Biochemist: The target is a bacterial polymerase beta nucleotidyltransferase domain-containing protein.

Target sequence: MGTKERWRRTRPLPEDIESRIKGLVRLFEEEGVLLAYLFGSFARGERGEDLDLAVLPGRENFPEIWEAVLDYLGSERFDLVNLRSAPLWFQFEIIRTGKMIYRKSIDIENDYELRVVKMYQDREPVRRRQHEIFKERLRTRWS

Starting binder: GNAKEEEQEKLFEAFNEFEDALDNGEDEEEILEALERLFEAAEEYGKHNYGSTLLFIFLNYVRQYLKEDDGASEEAIEIVEEFLDEPRDMRRRR

Predicted complex (target, then binder):
């Protein structure tokens, strides 16, 4: 069975998904999540076929958080991203474009987001130089 | 249980290795090898996560690495997209 055919056979998101997103706050509190963001279509105020969530766990329990979200939604049509292991640029992208739906405290949010922004900006000049060299190599290698 | 976490962690590990190679100034061969491993992880992730927004974001990030030279970047993007060709629905063009 191909990937598209398997996905088509999964249970869709519940029709009341927008109200269920609000209920995720209690789930995140119970699981010790520190911060949670929407990304993707739901962050833009659009309904998609998949719900896209990024969480910063407060302890080593990401699999439990995943199972809790699965049980709560009754559908596998979601992505749940562990921000503790996500690449720095992705963490920066979520802070920049995502929609926060849960925070344990404003101090936690401010500390996390400031750290990510600072780390990302500190790496940008080195990354930009290496990025230019790399793109030039790809262009000549595949031309 | 944790199959999705494992696939995600493999994708993130491959991406982090690619970025580390760039940041540490590894030689061209090591950077390209890391990129190839990243594409392999992305392809494997896409087999079980059809239409994933996460995968789409990662592919666009790679595309941004390729686009700063307008002419060459477009040809390189096509080559990269052909390299990842089996999950074509994940390479949305607008």
């Amino acid at each position: 069975m191909g990937t598209k055919e398997r996905w088509r056979r999964t249970r869709p998101l519940p029709e009341d998904i927008e109200s269920r997103i609000k209920g995720l706050v209690r789930l995140f509190e119970e699981e010790g999540v520190l911060l949670a963001y929407l990304f993707g279509s739901f962050a833009r105020g659009e309904r998609g076929e998949d719900l896209d969530l990024a969480v910063l766990p407060g302890r080593e329990n990401f699999p439990e958080i995943w199972e809790a979200v699965l049980d709560y939604l009754g559908s596998e049509r979601f992505d749940l991203v562990n921000l503790r292991s996500a690449p720095l640029w992705f963490q920066f992208e979520i802070i920049r474009t995502g929609k926060m739906i849960y925070r344990k405290s404003i101090d936690i949010e401010n500390d996390y987001e400031l750290r990510v922004v600072k780390m990302y900006q500190d790496r940008e000049p080195v990354r930009r130089r290496q990025h230019e060299i790399f793109k030039e190599r790809l262009r000549t290698r595949w031309s | 249980g944790n199959a999705k976490e494992e696939e995600q962690e493999k994708l993130f590990e491959a991406f982090n290795e690619f970025e580390d190679a760039l940041d540490n100034g590894e030689d061209e061969e090591e950077i390209l090898e890391a990129l190839e491993r990243l594409f392999e992880a992305a392809e494997e992730y896409g087999k079980h996560n059809y239409g994933s927004t996460l995968l789409f974001i990662f592919l666009n990030y790679v595309r941004q690495y390729l686009k700063e030279d307008d002419g060459a970047s477009e040809e390189a993007i096509e080559i990269v997209e052909e390299f990842l060709d089996e999950p074509r629905d994940m390479r949305r063009r607008r």

Structural biologist: All structures and binding effects here are computed predictions, not experimental findings.

Biochemist: The first round pairs binder mutations Y50P and L66G. Loop residue Y50 lies against target T3, K4 and W7, while L66 has no stable partner. Do they affect binding at all?

Structural biologist: Not really, the prediction is neutral, so the starting design remains the parent. Proline keeps only target W7, suggesting that the tyrosine's other contacts are dispensable.

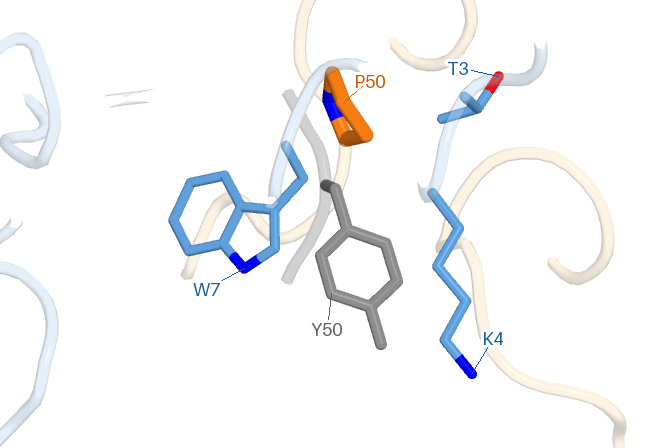
Y50P beside target T3, K4 and W7, with the old side chain gray, the new one orange and target residues blue. The close-ups each come from a single predicted structure, whose polar contacts are dashed; the discussion ignores those that don't recur across predictions.

Biochemist: Next come G25T and T53L. G25 makes no lasting contact; T53, in helix 3, touches target F39 and hydrogen-bonds to D52. Is binding stronger than the parent's?

Structural biologist: No, predicted binding weakens. The binder moves, and L53 makes only a backbone hydrogen bond to target D79. Losing the hydroxyl beside an aspartate may matter, though neither mutation is isolated.

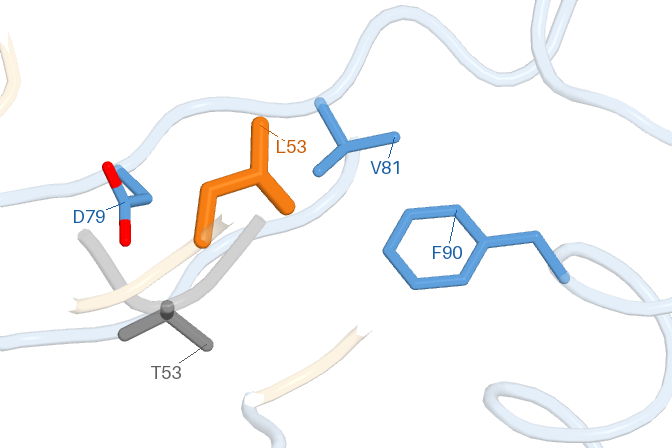
T53L near target D79, V81 and F90, with the old binder overlaid on the new pose.

Biochemist: In helix 1, E5 rests on target F62 and P63, and F12 on V81, S85, A86 and P87. Do E5R and F12E loosen the hold?

Structural biologist: Yes, the predicted hold is greatly reduced, and no reliable binding arrangement emerges. A charge on F12's largely nonpolar patch is probably costly, but the reversal at position 5 could contribute.

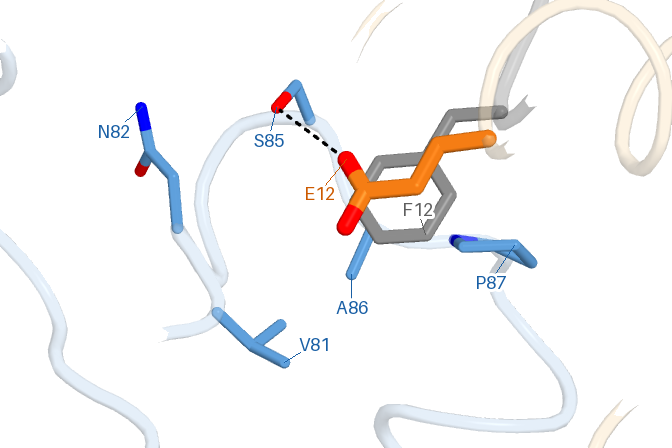
F12E with target V81, N82, S85, A86 and P87.

Biochemist: L54, in helix 3, nestles against target V81 and F90. Does L54Y help or hurt?

Structural biologist: It hurts badly in the model, which cannot place the binder with confidence. Tyrosine is probably too bulky for this hydrophobic site.

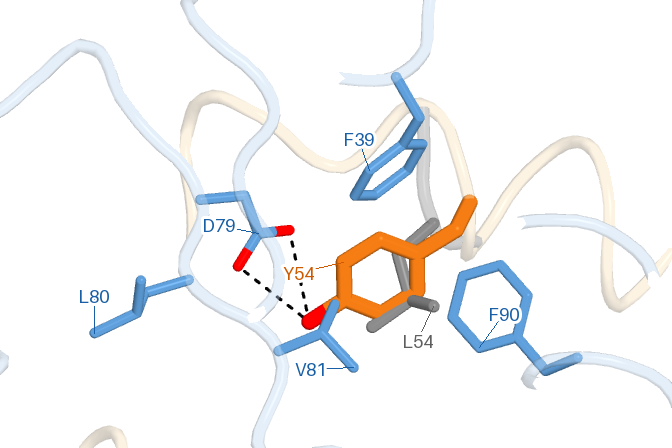
L54Y among target F39, D79, L80, V81 and F90.

Biochemist: I31, in helix 2, has no consistent target contact. How does I31N alter the interaction?

Structural biologist: It leaves the predicted strength essentially unaltered. The binder repositions, but asparagine finds no partner either.

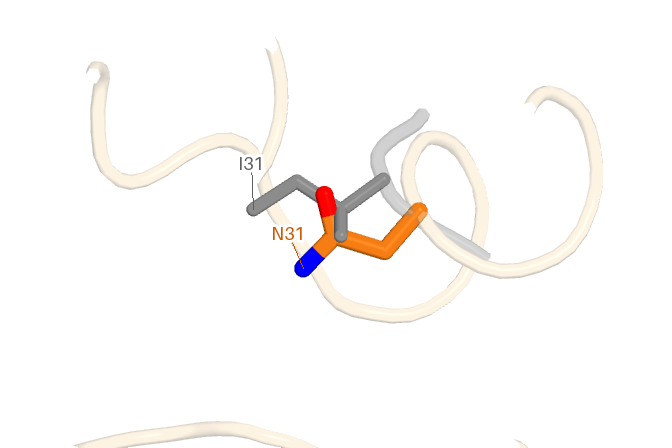
I31N with the old binder overlaid on the new pose and no target residue close enough to draw.

Biochemist: Take F18L with L54F. F18 doesn't engage the target, while L54 sits on its V81 and F90. Any effect on binding?

Structural biologist: Yes, they weaken it in the prediction. F54 additionally reaches target F39 and D79, but the binder shifts, its T53 leaves target F39 and D52, and its I57 leaves W89. The ring may crowd its neighbours out, although F18L could share the blame.

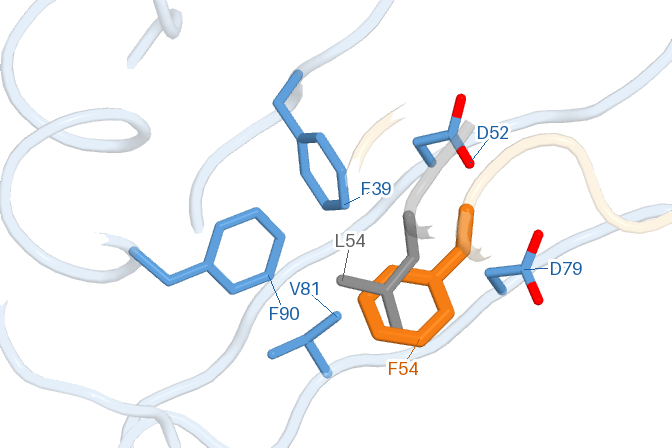
L54F with target F39, D52, D79, V81 and F90.

Biochemist: Y45, in helix 2, hydrogen-bonds to target D79, and Y50 covers target T3, K4 and W7. Do Y45F and Y50H bring stronger binding?

Structural biologist: No, computed binding roughly matches the parent's. F45 loses the hydrogen bond, while H50 keeps its partners and adds a backbone hydrogen bond to target W7. Either both changes matter little or they cancel.

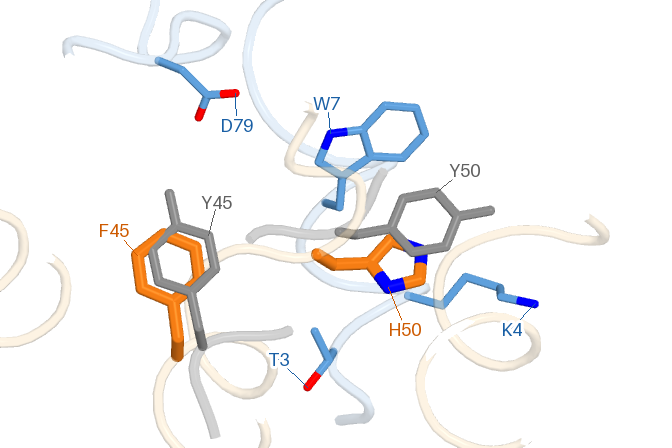
Y50H and Y45F with target T3, K4, W7 and D79.

Biochemist: Now F12H and Y50M, replacing the rings on the target's V81 and S85–P87 patch and on its T3, K4 and W7. Is the hold reduced?

Structural biologist: Yes, the modelled hold is weaker. In a shifted pose, H12 hydrogen-bonds to target S85 and A86 but loses V81, and M50 keeps only T3. Since proline was tolerated at position 50, I suspect the lost hydrophobic packing at 12.

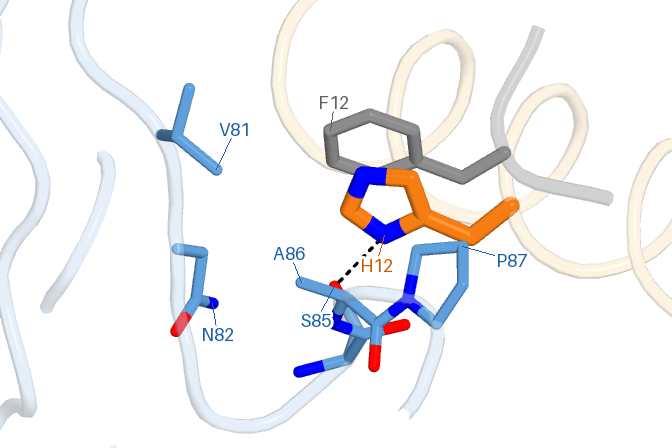
F12H against target V81, N82, S85, A86 and P87.

Biochemist: L32, in helix 2, has no steady partner on the target. Does L32V help or hurt?

Structural biologist: Neither, by the prediction. Valine is equally unengaged, so the interface apparently loses nothing.

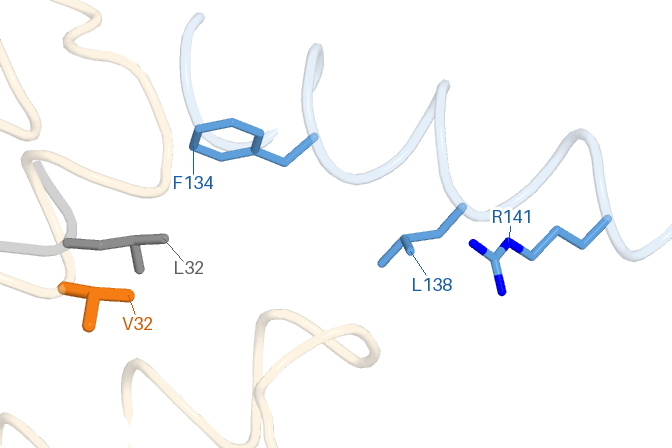
L32V near target F134, L138 and R141.

Biochemist: E28, on the same helix, also lacks a lasting contact. What does E28K do to the interaction?

Structural biologist: The computed interaction is about the same. Lysine only grazes target R137 and R141, perhaps too loosely for like charges to matter.

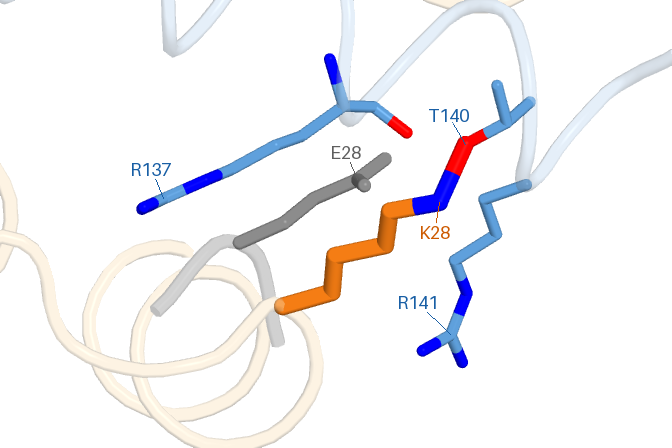
E28K near target R137, T140 and R141.

Biochemist: N2, at the start of helix 1, leans on target P63. Does N2K do anything to binding?

Structural biologist: Yes, it strengthens predicted binding, and this becomes the parent. Lysine still touches target P63, and the binder's G1 backbone gains a hydrogen bond to target E67. A positive charge may help settle the terminus near that glutamate.

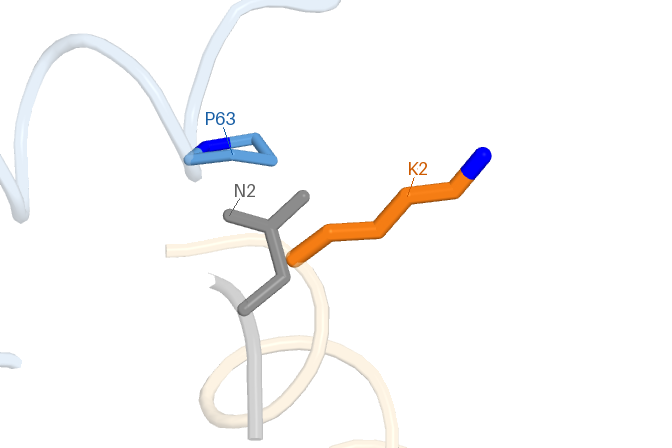
N2K beside target P63.

Biochemist: Loop residue G51 just brushes target D50. Does G51A bind more strongly than the new parent?

Structural biologist: No, the two are predicted to bind about equally, so the parent stays. Alanine skims target D79, and as the binder moves, its Y50 trades target T3 for D50 and R77. Gains and losses may balance.

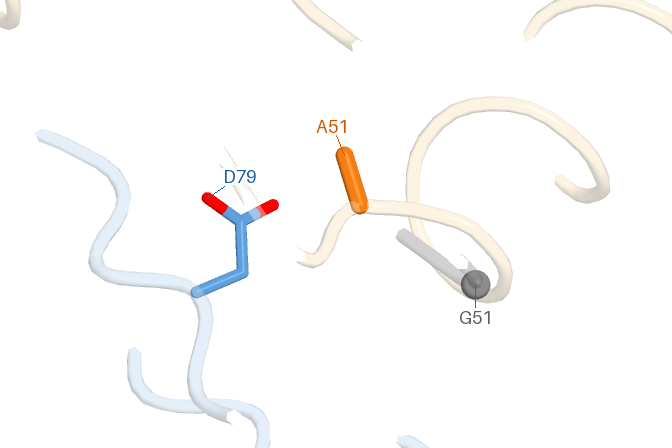
G51A near target D79, with the old binder overlaid on the new pose.

Biochemist: L54S puts a small polar residue where leucine meets target V81 and F90. Does it reduce the hold?

Structural biologist: Yes, the predicted hold slackens. Serine hydrogen-bonds to target D79 and still touches F90, but loses V81. The polar bonding apparently cannot replace leucine's hydrophobic bulk.

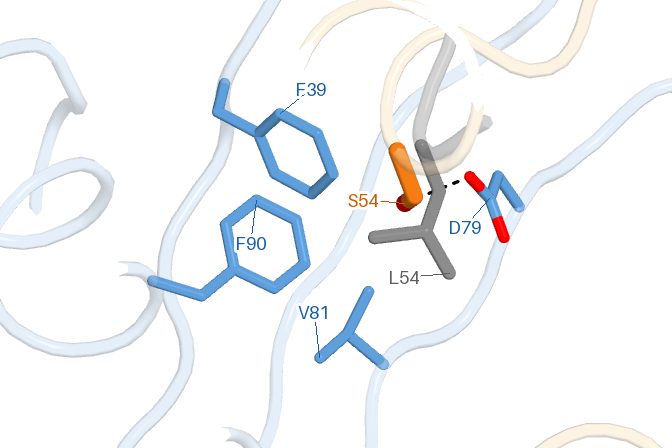
L54S with target F39, D79, V81 and F90.

Biochemist: F12 spreads over target V81, S85, A86 and P87. Does F12V help or hurt?

Structural biologist: It hurts greatly in the prediction. Valine hardly reaches target S85–P87, the binder slides, and its Q8 loses target V81 and a hydrogen bond to the N82 backbone. Being nonpolar seems insufficient without the ring's size.

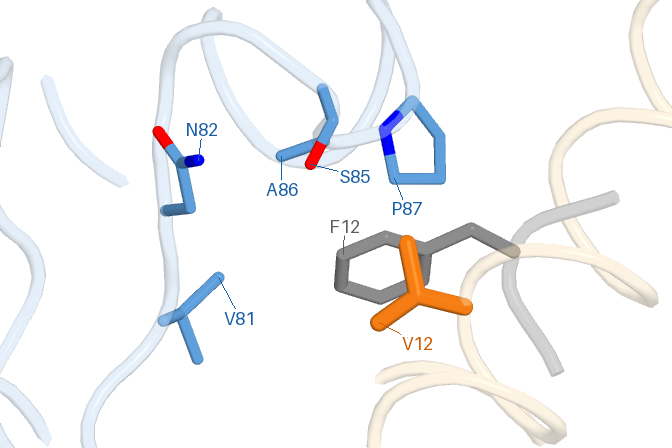
F12V with target V81, N82, S85, A86 and P87.

Biochemist: G1 bonds through its backbone to target E67, and L54 contacts target V81 and F90. How do G1S and L54S together alter the interaction?

Structural biologist: The modelled interaction is diminished. The pose changes, S1 loses the hydrogen bond, and S54 again swaps target V81 for D79. L54S alone was predicted to hurt, so G1S's share is unclear.

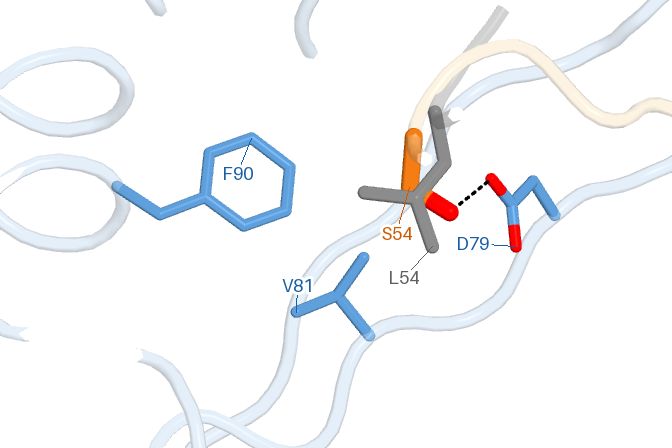
L54S with target D79, V81 and F90.

Biochemist: F15, in helix 1, lies on target P87 and W89, and H48, in helix 2, lightly touches target R6. Do F15S and H48K change binding?

Structural biologist: Yes, predicted binding strengthens, and both carry forward into the new parent. S15 keeps target P87 and hydrogen-bonds to W89, while K48 has no stable contact. Binder F12 now reaches target F90, and binder L32 reaches F134. The smaller residue may allow closer seating, but neither mutation can be credited alone.

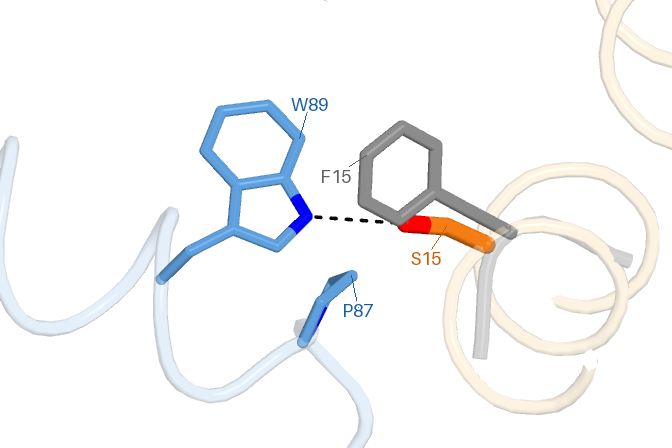
F15S beside target P87 and W89.

Biochemist: In this parent, I31 packs against target F134. Does I31V give stronger binding?

Structural biologist: No, computed binding weakens. Both the shorter valine and its neighbour L32 lose target F134. Asparagine was probably tolerated earlier because I31 had no contact to lose then.

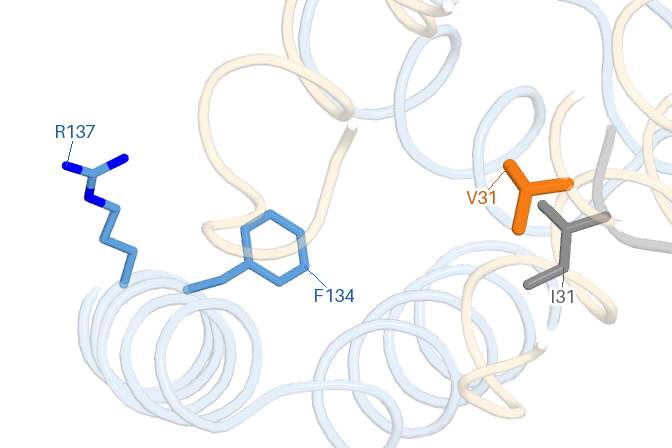
I31V near target F134 and R137.

Biochemist: L54 still rests on target V81 and F90. Does L54S loosen this parent's hold?

Structural biologist: Yes, the predicted hold falls sharply, leaving no trustworthy pose. With F15's ring gone, the interface may depend more on this leucine, though no contacts are available to confirm that.

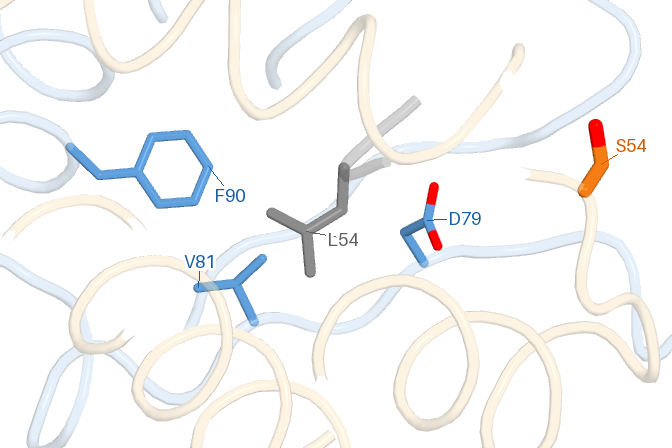
L54S with target D79, V81 and F90, the variant overlaid on the earlier design's pose.

Biochemist: Which design is best overall?

Structural biologist: The one carrying N2K, F15S and H48K, predicted to bind far better than the start, with a confidently modelled interface.

Final binder: GKAKEEEQEKLFEASNEFEDALDNGEDEEEILEALERLFEAAEEYGKKNYGSTLLFIFLNYVRQYLKEDDGASEEAIEIVEEFLDEPRDMRRRR

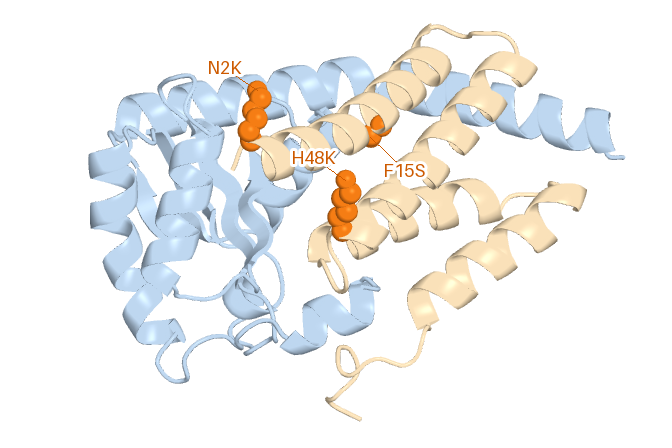
The final complex, with the target pale blue, the binder pale orange and side chains that differ from the start as orange spheres.

Biochemist: So what does this target want from a binder?

Structural biologist: The predictions favor a well-fitted hydrophobic core on target V81, P87, W89 and F90. That means phenylalanine at binder position 12 and leucine at 54, supported by I57 and F58, which were never varied. They also favor isoleucine at 31 once it reaches target F134, lysine at 2, and serine at 15 together with lysine at 48. Around the core, binder Q8 bonds to the target backbone, T53 to target D52, and E19, D23 and E28 pair with target R127, R123 and R141, though these contacts' individual worth is uncertain. Binder positions 45, 50 and 51 appear more forgiving. The predictions argue against shrinking the side chains at 12 and 54, trading their packing for polar contacts, or forcing an aromatic ring into position 54.